# Fitting a helical minibinder to a putative pre-16S rRNA nuclease

The chemical problem at this site is a mixed surface: leucines, valines and alanines lie close to arginine, lysine and aspartate. A binder has to cover the nonpolar parts while leaving the charges with either partners or water. The target was a putative pre-16S rRNA nuclease from Actinomycetota, possibly one domain of it, and the binder had 65 residues in two helices joined by a loop. Every structure and binding effect described here was predicted by computation, not measured.

Target sequence: MVRALGVDLGSRRIGIAVSSGSVASPADTIERSGDPALDHRRLFALVAEWEADLLVIGMPYSLDGSNGPAAELIATEVEVLRATTPVPIEIYDERLTTVTAHRLLRDGGVKGRSRRQVVDKVAAAVLLQAWLDSRTPDSPNE

Starting binder: MSRRERILEFLENTKNILEEMIKVEQEEIDKQGEDNDILAFILFILLVSFMRVEKRIKMIKKLLQ

The two are predicted to dock like this:
Amino acid sequence: MVRALGVDLGSRRIGIAVSSGSVASPADTIERSGDPALDHRRLFALVAEWEADLLVIGMPYSLDGSNGPAAELIATEVEVLRATTPVPIEIYDERLTTVTAHRLLRDGGVKGRSRRQVVDKVAAAVLLQAWLDSRTPDSPNE
Amino acid sequence: MSRRERILEFLENTKNILEEMIKVEQEEIDKQGEDNDILAFILFILLVSFMRVEKRIKMIKKLLQ
Repeated sequence: MVRALGVDLGSRRIGIAVSSGSVASPADTIERSGDPALDHRRLFALVAEWEADLLVIGMPYSLDGSNGPAAELIATEVEVLRATTPVPIEIYDERLTTVTAHRLLRDGGVKGRSRRQVVDKVAAAVLLQAWLDSRTPDSPNE
Repeated sequence: MSRRERILEFLENTKNILEEMIKVEQEEIDKQGEDNDILAFILFILLVSFMRVEKRIKMIKKLLQ
């Protein structure tokens, strides 16, 4: 049974989700320390804790398929992660399946600290669930 | 109204209800003032449900074109 960690690389927080079979669950949130190396060590500690076989990282491409400033920052961080990770990394394109979740989460007027932490790990779970769904019988064989 | 149009109307109503439930759930998370795993999971389930309904809506609209 393959266990994946879903990762939402936010500017202030990293959202973490975990899979069990075909089901994702929100798992944790890492507050950005200002030191990416420390943040990555904390992420890899969660990989070990959950005994994950794989990291699935969301990429927030622009709707036209180009990289915006946020996607460029994430792409750079992913390359650092690829060089240091104890497990393989797969990229999940967030454009068509997770954009709605991000809009709904932001449109709710998120202000409280507890909501921000919940939103980040929920966003990670949504992208992980979309990735899991893409690999099942309901997969896009179009 | 055709069967596809009636199904579409039902799905649009379901989507609107789910969107309102998502809004309410986020407000409940704020009221708790701390990280709550149950509320996070409920929010997650609502979002996934909304996205699946929206996918079906898009598919039916495609068939009506």

Each design was made from and compared with the parent, meaning the best design up to that point. Mutations always refer to the binder.

## The first helix

Q26I left computed binding about the same, so the parent was kept. Binder Gln26 had hydrogen bonded to the backbone of target Leu104 and rested against target Arg115. Isoleucine could keep only the latter contact, while binder Ile22 and Met51 picked up target Leu104 and Ala101, respectively. The added packing may have offset the lost hydrogen bond.

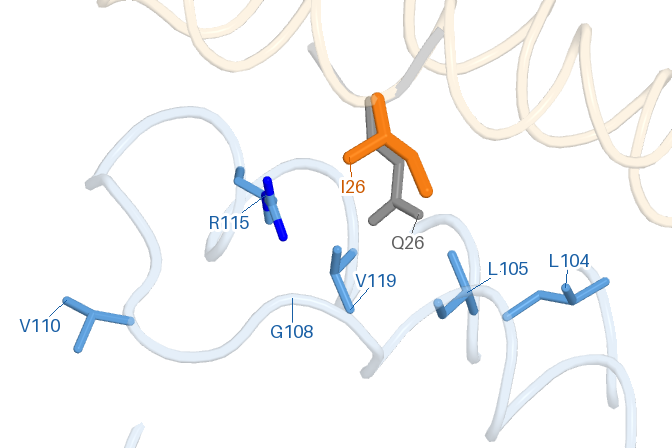
Q26I near target Leu104 and Arg115, with the old side chain gray, the new one orange and target residues blue. These views use one predicted model apiece and draw its polar contacts as dashes; the discussion ignores those that don't recur across predictions.

## The second helix and its approaches

A40V with F44H was inferior by the score, and the complex could not be modelled reliably. Binder Ala40 had touched target Val118, while Phe44 lay among target Ala24, Pro26, Val122, Ala125, Val126 and Gln129. Polar histidine probably suited that largely nonpolar pocket less well, though the bulkier valine may also have crowded its neighbor.

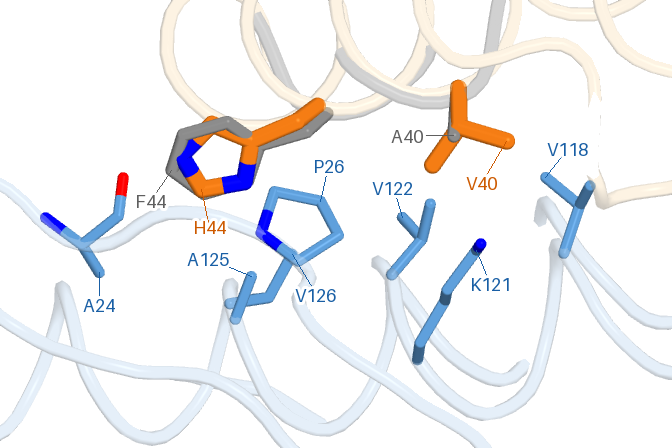
F44H and A40V laid onto the parent's pose, near target Pro26, Val118 and Val122.

The calculation disfavored F50I with E54Q, leaving the binder's placement uncertain. In the parent, Phe50 covered target Thr100 and Leu104, and Glu54 hydrogen bonded to that same threonine. Isoleucine lacks the broad face of a ring, and glutamine is usually a weaker acceptor than glutamate, so either could have been responsible.

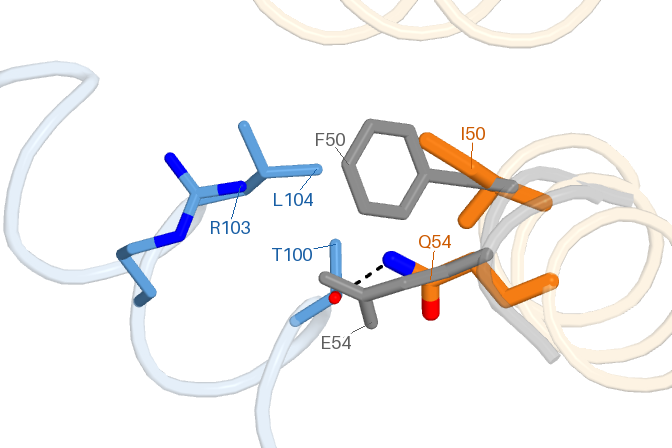
F50I and E54Q with target Thr100, Arg103 and Leu104.

With G33S, A40Q, L43F and F44K, computed binding went down sharply and no dependable pose emerged. Binder Gly33 had only grazed target Ser114, but Ala40, Leu43 and Phe44 had all met nonpolar surface, with Leu43 against target Leu105 and Val122. Burying lysine in the Phe44 pocket looked costly, although its share could not be separated.

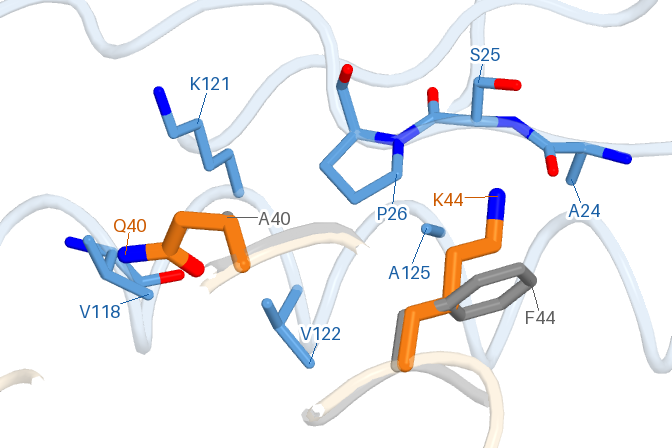
F44K and A40Q superimposed on the parent's pose, near target Pro26, Val118 and Val122.

D30E plus A40P was expected to hurt greatly, and the model offered no trustworthy arrangement. Binder Asp30 had formed a salt bridge with target Arg115, which glutamate could in principle preserve. Proline was the likelier culprit, since it lacks a backbone NH and could have distorted the second helix where Ala40 met target Val118.

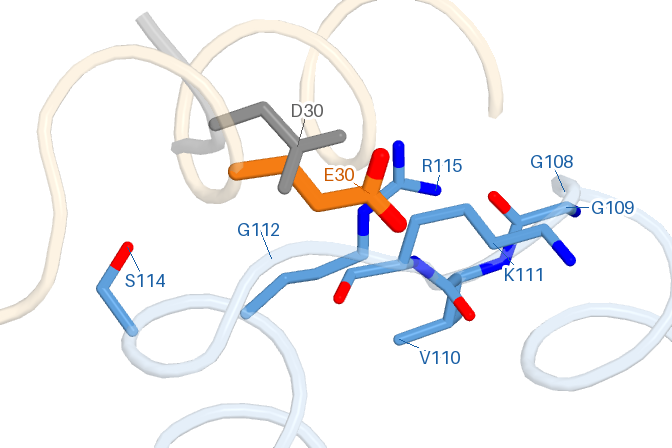
D30E placed on the parent's pose, near target Lys111, Ser114 and Arg115.

## The charged rim

The combination of E19I, G33S, D37A and R52M was far inferior by the score, with docking left unresolved. Binder Glu19 had leaned on target Leu104, and Gly33 had brushed target Ser114. The other mutations removed the charges behind binder Asp37's salt bridge to target Lys121 and binder Arg52's to target Asp133. That suggested the rim mattered, without proving either pair essential.

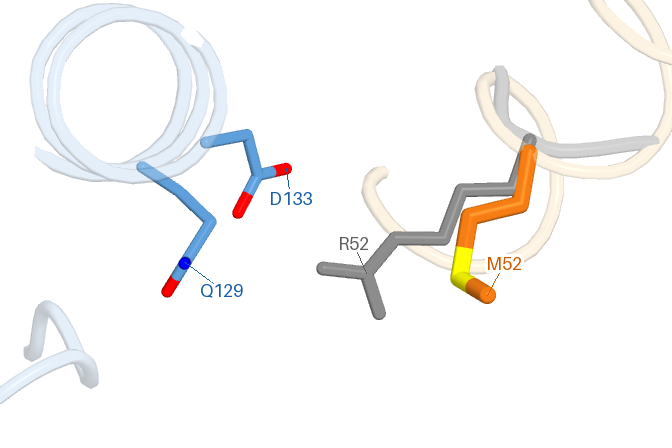
R52M overlaid on the parent's pose, beside target Gln129 and Asp133.

## The nonpolar center

Q26R, E34Q, A40G and L47K together were strongly disfavored by the calculation, which found no convincing complex. Binder Leu47 had sat among target Ala101, Leu104, Leu105 and Val126, a poor setting for a charge. Arginine at 26 also risked repelling target Arg115, and glycine at 40 gave up the methyl that met target Val118. Binder Glu34 had scarcely reached target Ser114.

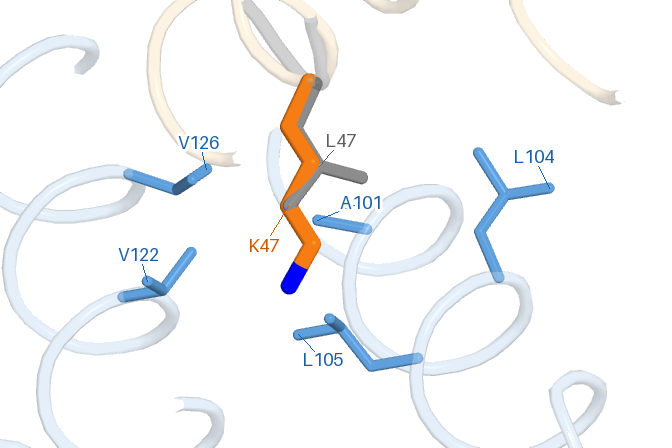
L47K laid onto the parent's pose, among target Ala101, Leu104, Leu105 and Val126.

Pairing E34V with F44I sent computed binding far down and left the pose in doubt. Binder Glu34 had little contact to lose, which pointed toward Phe44. Isoleucine is nonpolar too, but its branched shape may not span from target Pro26 to Val126 as the ring did. An effect of valine on the binder's loop remained possible.

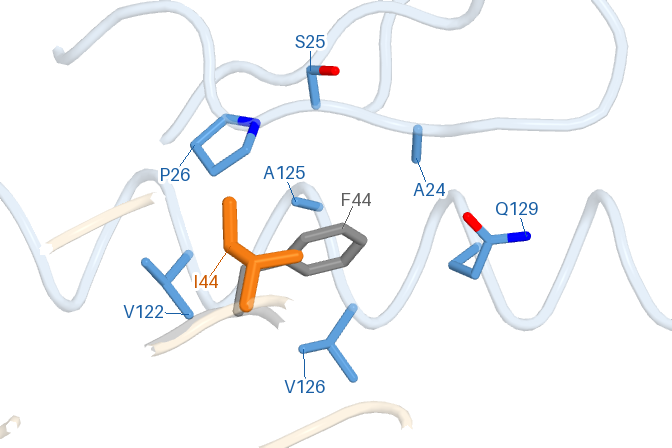
F44I superimposed on the parent's pose, near target Pro26, Val122 and Val126.

L47V alone was superior by the score and became the parent. Valine kept the contacts with target Ala101 and Val126 but gave up those leucine had made with target Leu104 and Leu105. Lost contacts do not explain a gain; perhaps the shorter side chain let the helix settle more comfortably.

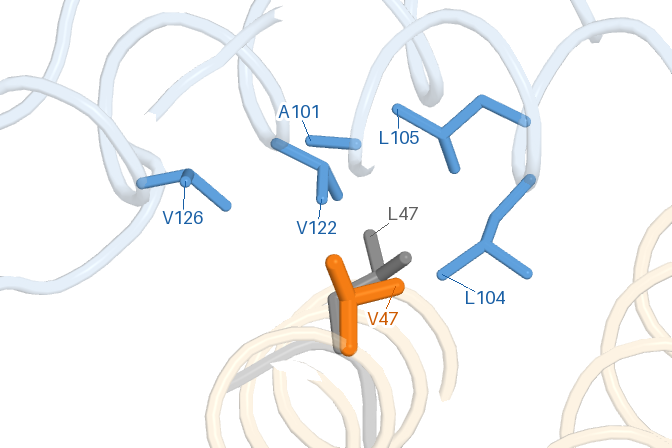
L47V among target Ala101, Leu104, Leu105 and Val126.

F44H with M51Q was expected to hurt substantially, and the binder could not be placed with confidence. Besides Phe44 in its pocket, this parent had Met51 against target Thr97, Thr100, Ala101 and Val126. Both replacements were more polar and may have been costly to strip of water, but neither was tested alone.

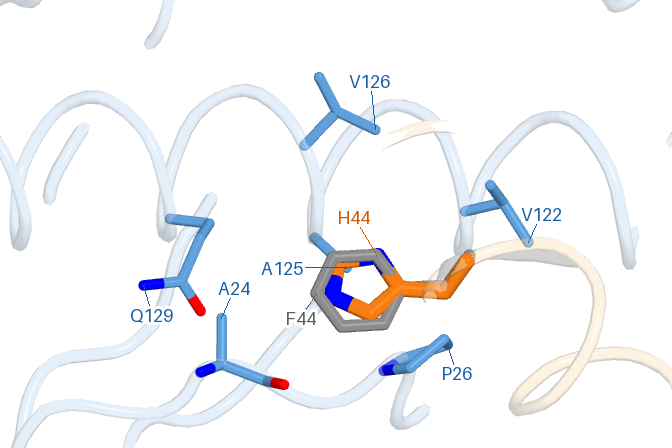
F44H placed on the parent's pose, near target Ala24, Pro26 and Val126.

Computed binding fell steeply for I22L, E34R, L43F and F44H, again without a reliable structure. Binder Ile22 and Glu34 had only skimmed target Leu104 and Ser114, respectively. The neighbors Leu43 and Phe44 had both rested on target Val122, so enlarging one while making the other polar plausibly spoiled their shared fit.

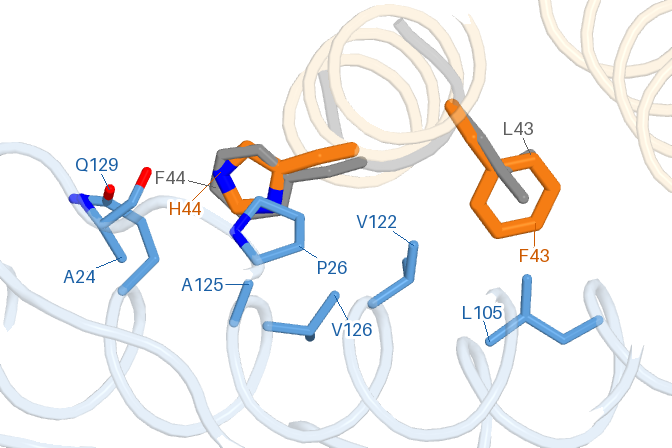
F44H and L43F overlaid on the parent's pose, near target Pro26, Leu105 and Val122.

## Around the binder's loop

Q26L with D35N was strongly favored by the calculation, and both were carried forward. In the Val47 parent, Gln26 had touched target Val110, and Asp35 had no persistent partner. Leu26 now lay against target Arg115, with a hydrogen bond involving backbone atoms, while Asn35 hydrogen bonded to target Lys121. Binder Ile22 also gained target Leu104.

Leucine suits both a helix and the hydrocarbon stem of an arginine. Since isoleucine had made no clear difference earlier, nonpolar character alone seemed insufficient; leucine's shape, Asn35 or the changed parent could have mattered.

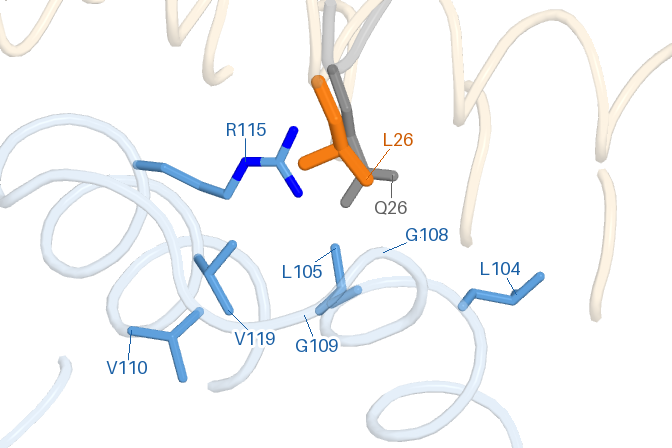
Q26L near target Leu104, Val110 and Arg115.

## The second helix and outer surface

L43F with E54T proved much inferior by the score. Phe43 retained target Leu105 and Val122 and added Val118, but Thr54 lost glutamate's hydrogen bond to target Thr100. Binder Glu19 also lost target Leu104 and its salt bridge to Arg103, and binder Val47 lost target Val126. The ring may have wedged the helix away, or threonine may have been too short to anchor it.

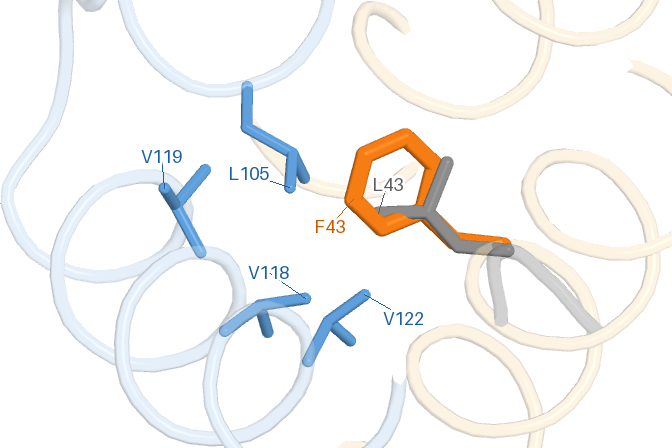
L43F with target Leu105, Val118 and Val122.

Computed binding went up with R6E, Q32V, I38E and M59R, making this the new parent. None of these positions held a steady target contact before or after, although binder Phe41 newly reached target Ser25. Any benefit was presumably indirect, through the binder's fold or charge distribution, and no single mutation could be credited.

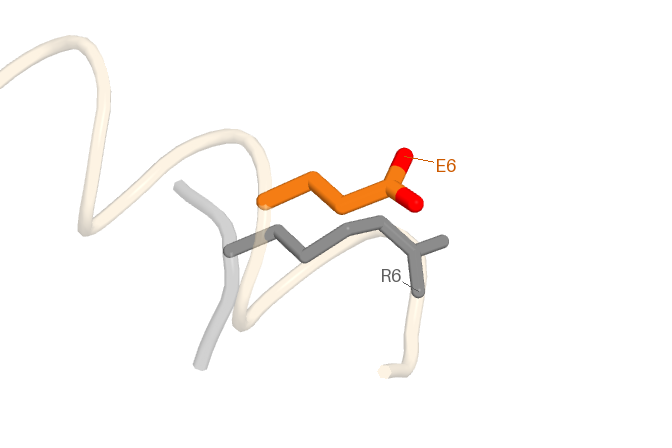
R6E, with no target residue close enough to be drawn.

M51Q with K55R came out about level by the score and was not kept. Gln51 touched target Ala101 in place of methionine's Thr100 and Val126, and Arg55 grazed target Glu142 where lysine had no lasting partner. Binder Glu54 gained a hydrogen bond to target Thr98, while binder Val47 lost target Ala101. These exchanges may have cancelled out.

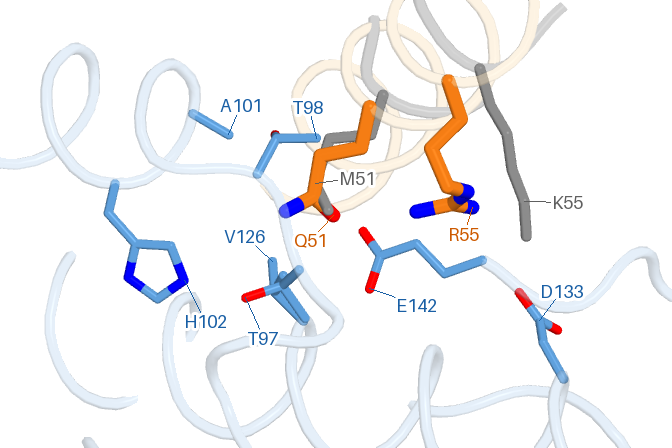
M51Q and K55R near target Thr97, Ala101, Val126 and Glu142.

N36D with M51Q was heavily disfavored by the calculation, and its pose was unreliable. Binder Asn36 had lightly touched target Val118, and Met51 had met target Thr100 and Val126. Because glutamine had just been tolerated, suspicion fell on the new loop charge, though Arg55 might previously have compensated for losing methionine.

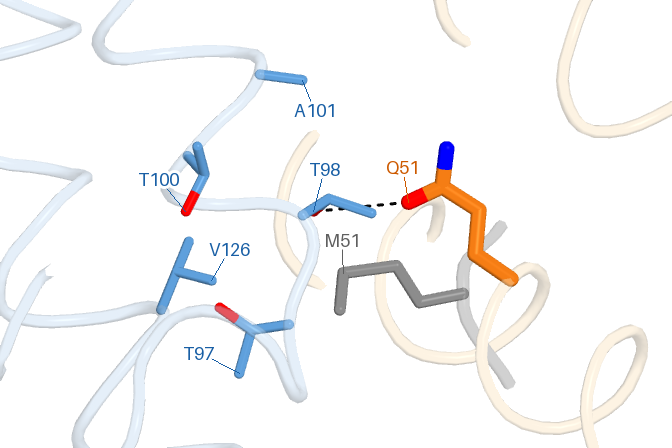
M51Q near target Thr100, Ala101 and Val126.

## What this target wants from a binder

The best design carried L47V, Q26L, D35N, R6E, Q32V, I38E and M59R. It was far superior to the start by the score, with a confidently predicted interface.

Final binder: MSRREEILEFLENTKNILEEMIKVELEEIDKVGENNDELAFILFILVVSFMRVEKRIKRIKKLLQ

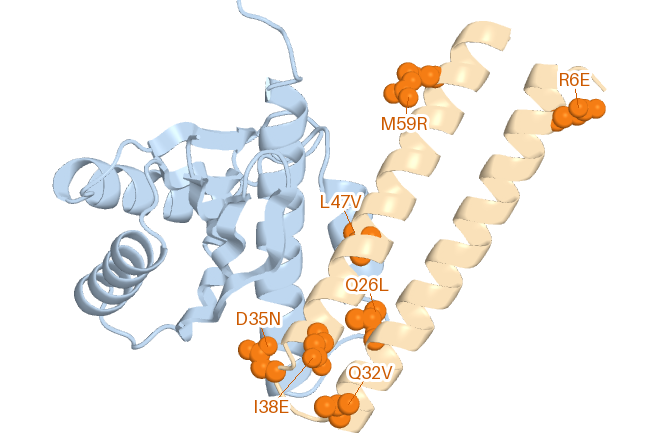
The final complex, with the target pale blue, the binder pale orange and side chains that differ from the start as orange spheres.

The predictions favored a nonpolar face on the binder's second helix: Phe44 in the pocket around target Pro26 and Val122, Leu43 beside it, compact Val47 against target Ala101 and Val126, Phe50 over target Leu104, and small Ala40. Position 51 tolerated glutamine in one setting. On the first helix, the preferred design put Leu26 and Ile29 along target Arg115.

Around that center, the predictions favored complementary polar groups. Binder Glu19 paired with target Arg103, Asp30 with Arg115, Asn35 and Asp37 with Lys121, Arg52 with Asp133, and Glu54 with Thr100.

The calculations argued against replacing Phe44, burying lysine at 47, enlarging Leu43, putting proline or glycine at 40, adding an acid at 36, or removing the rim charges. All those warnings came from combined mutations, so they are less certain than the one isolated gain, the predicted preference for valine over leucine at 47.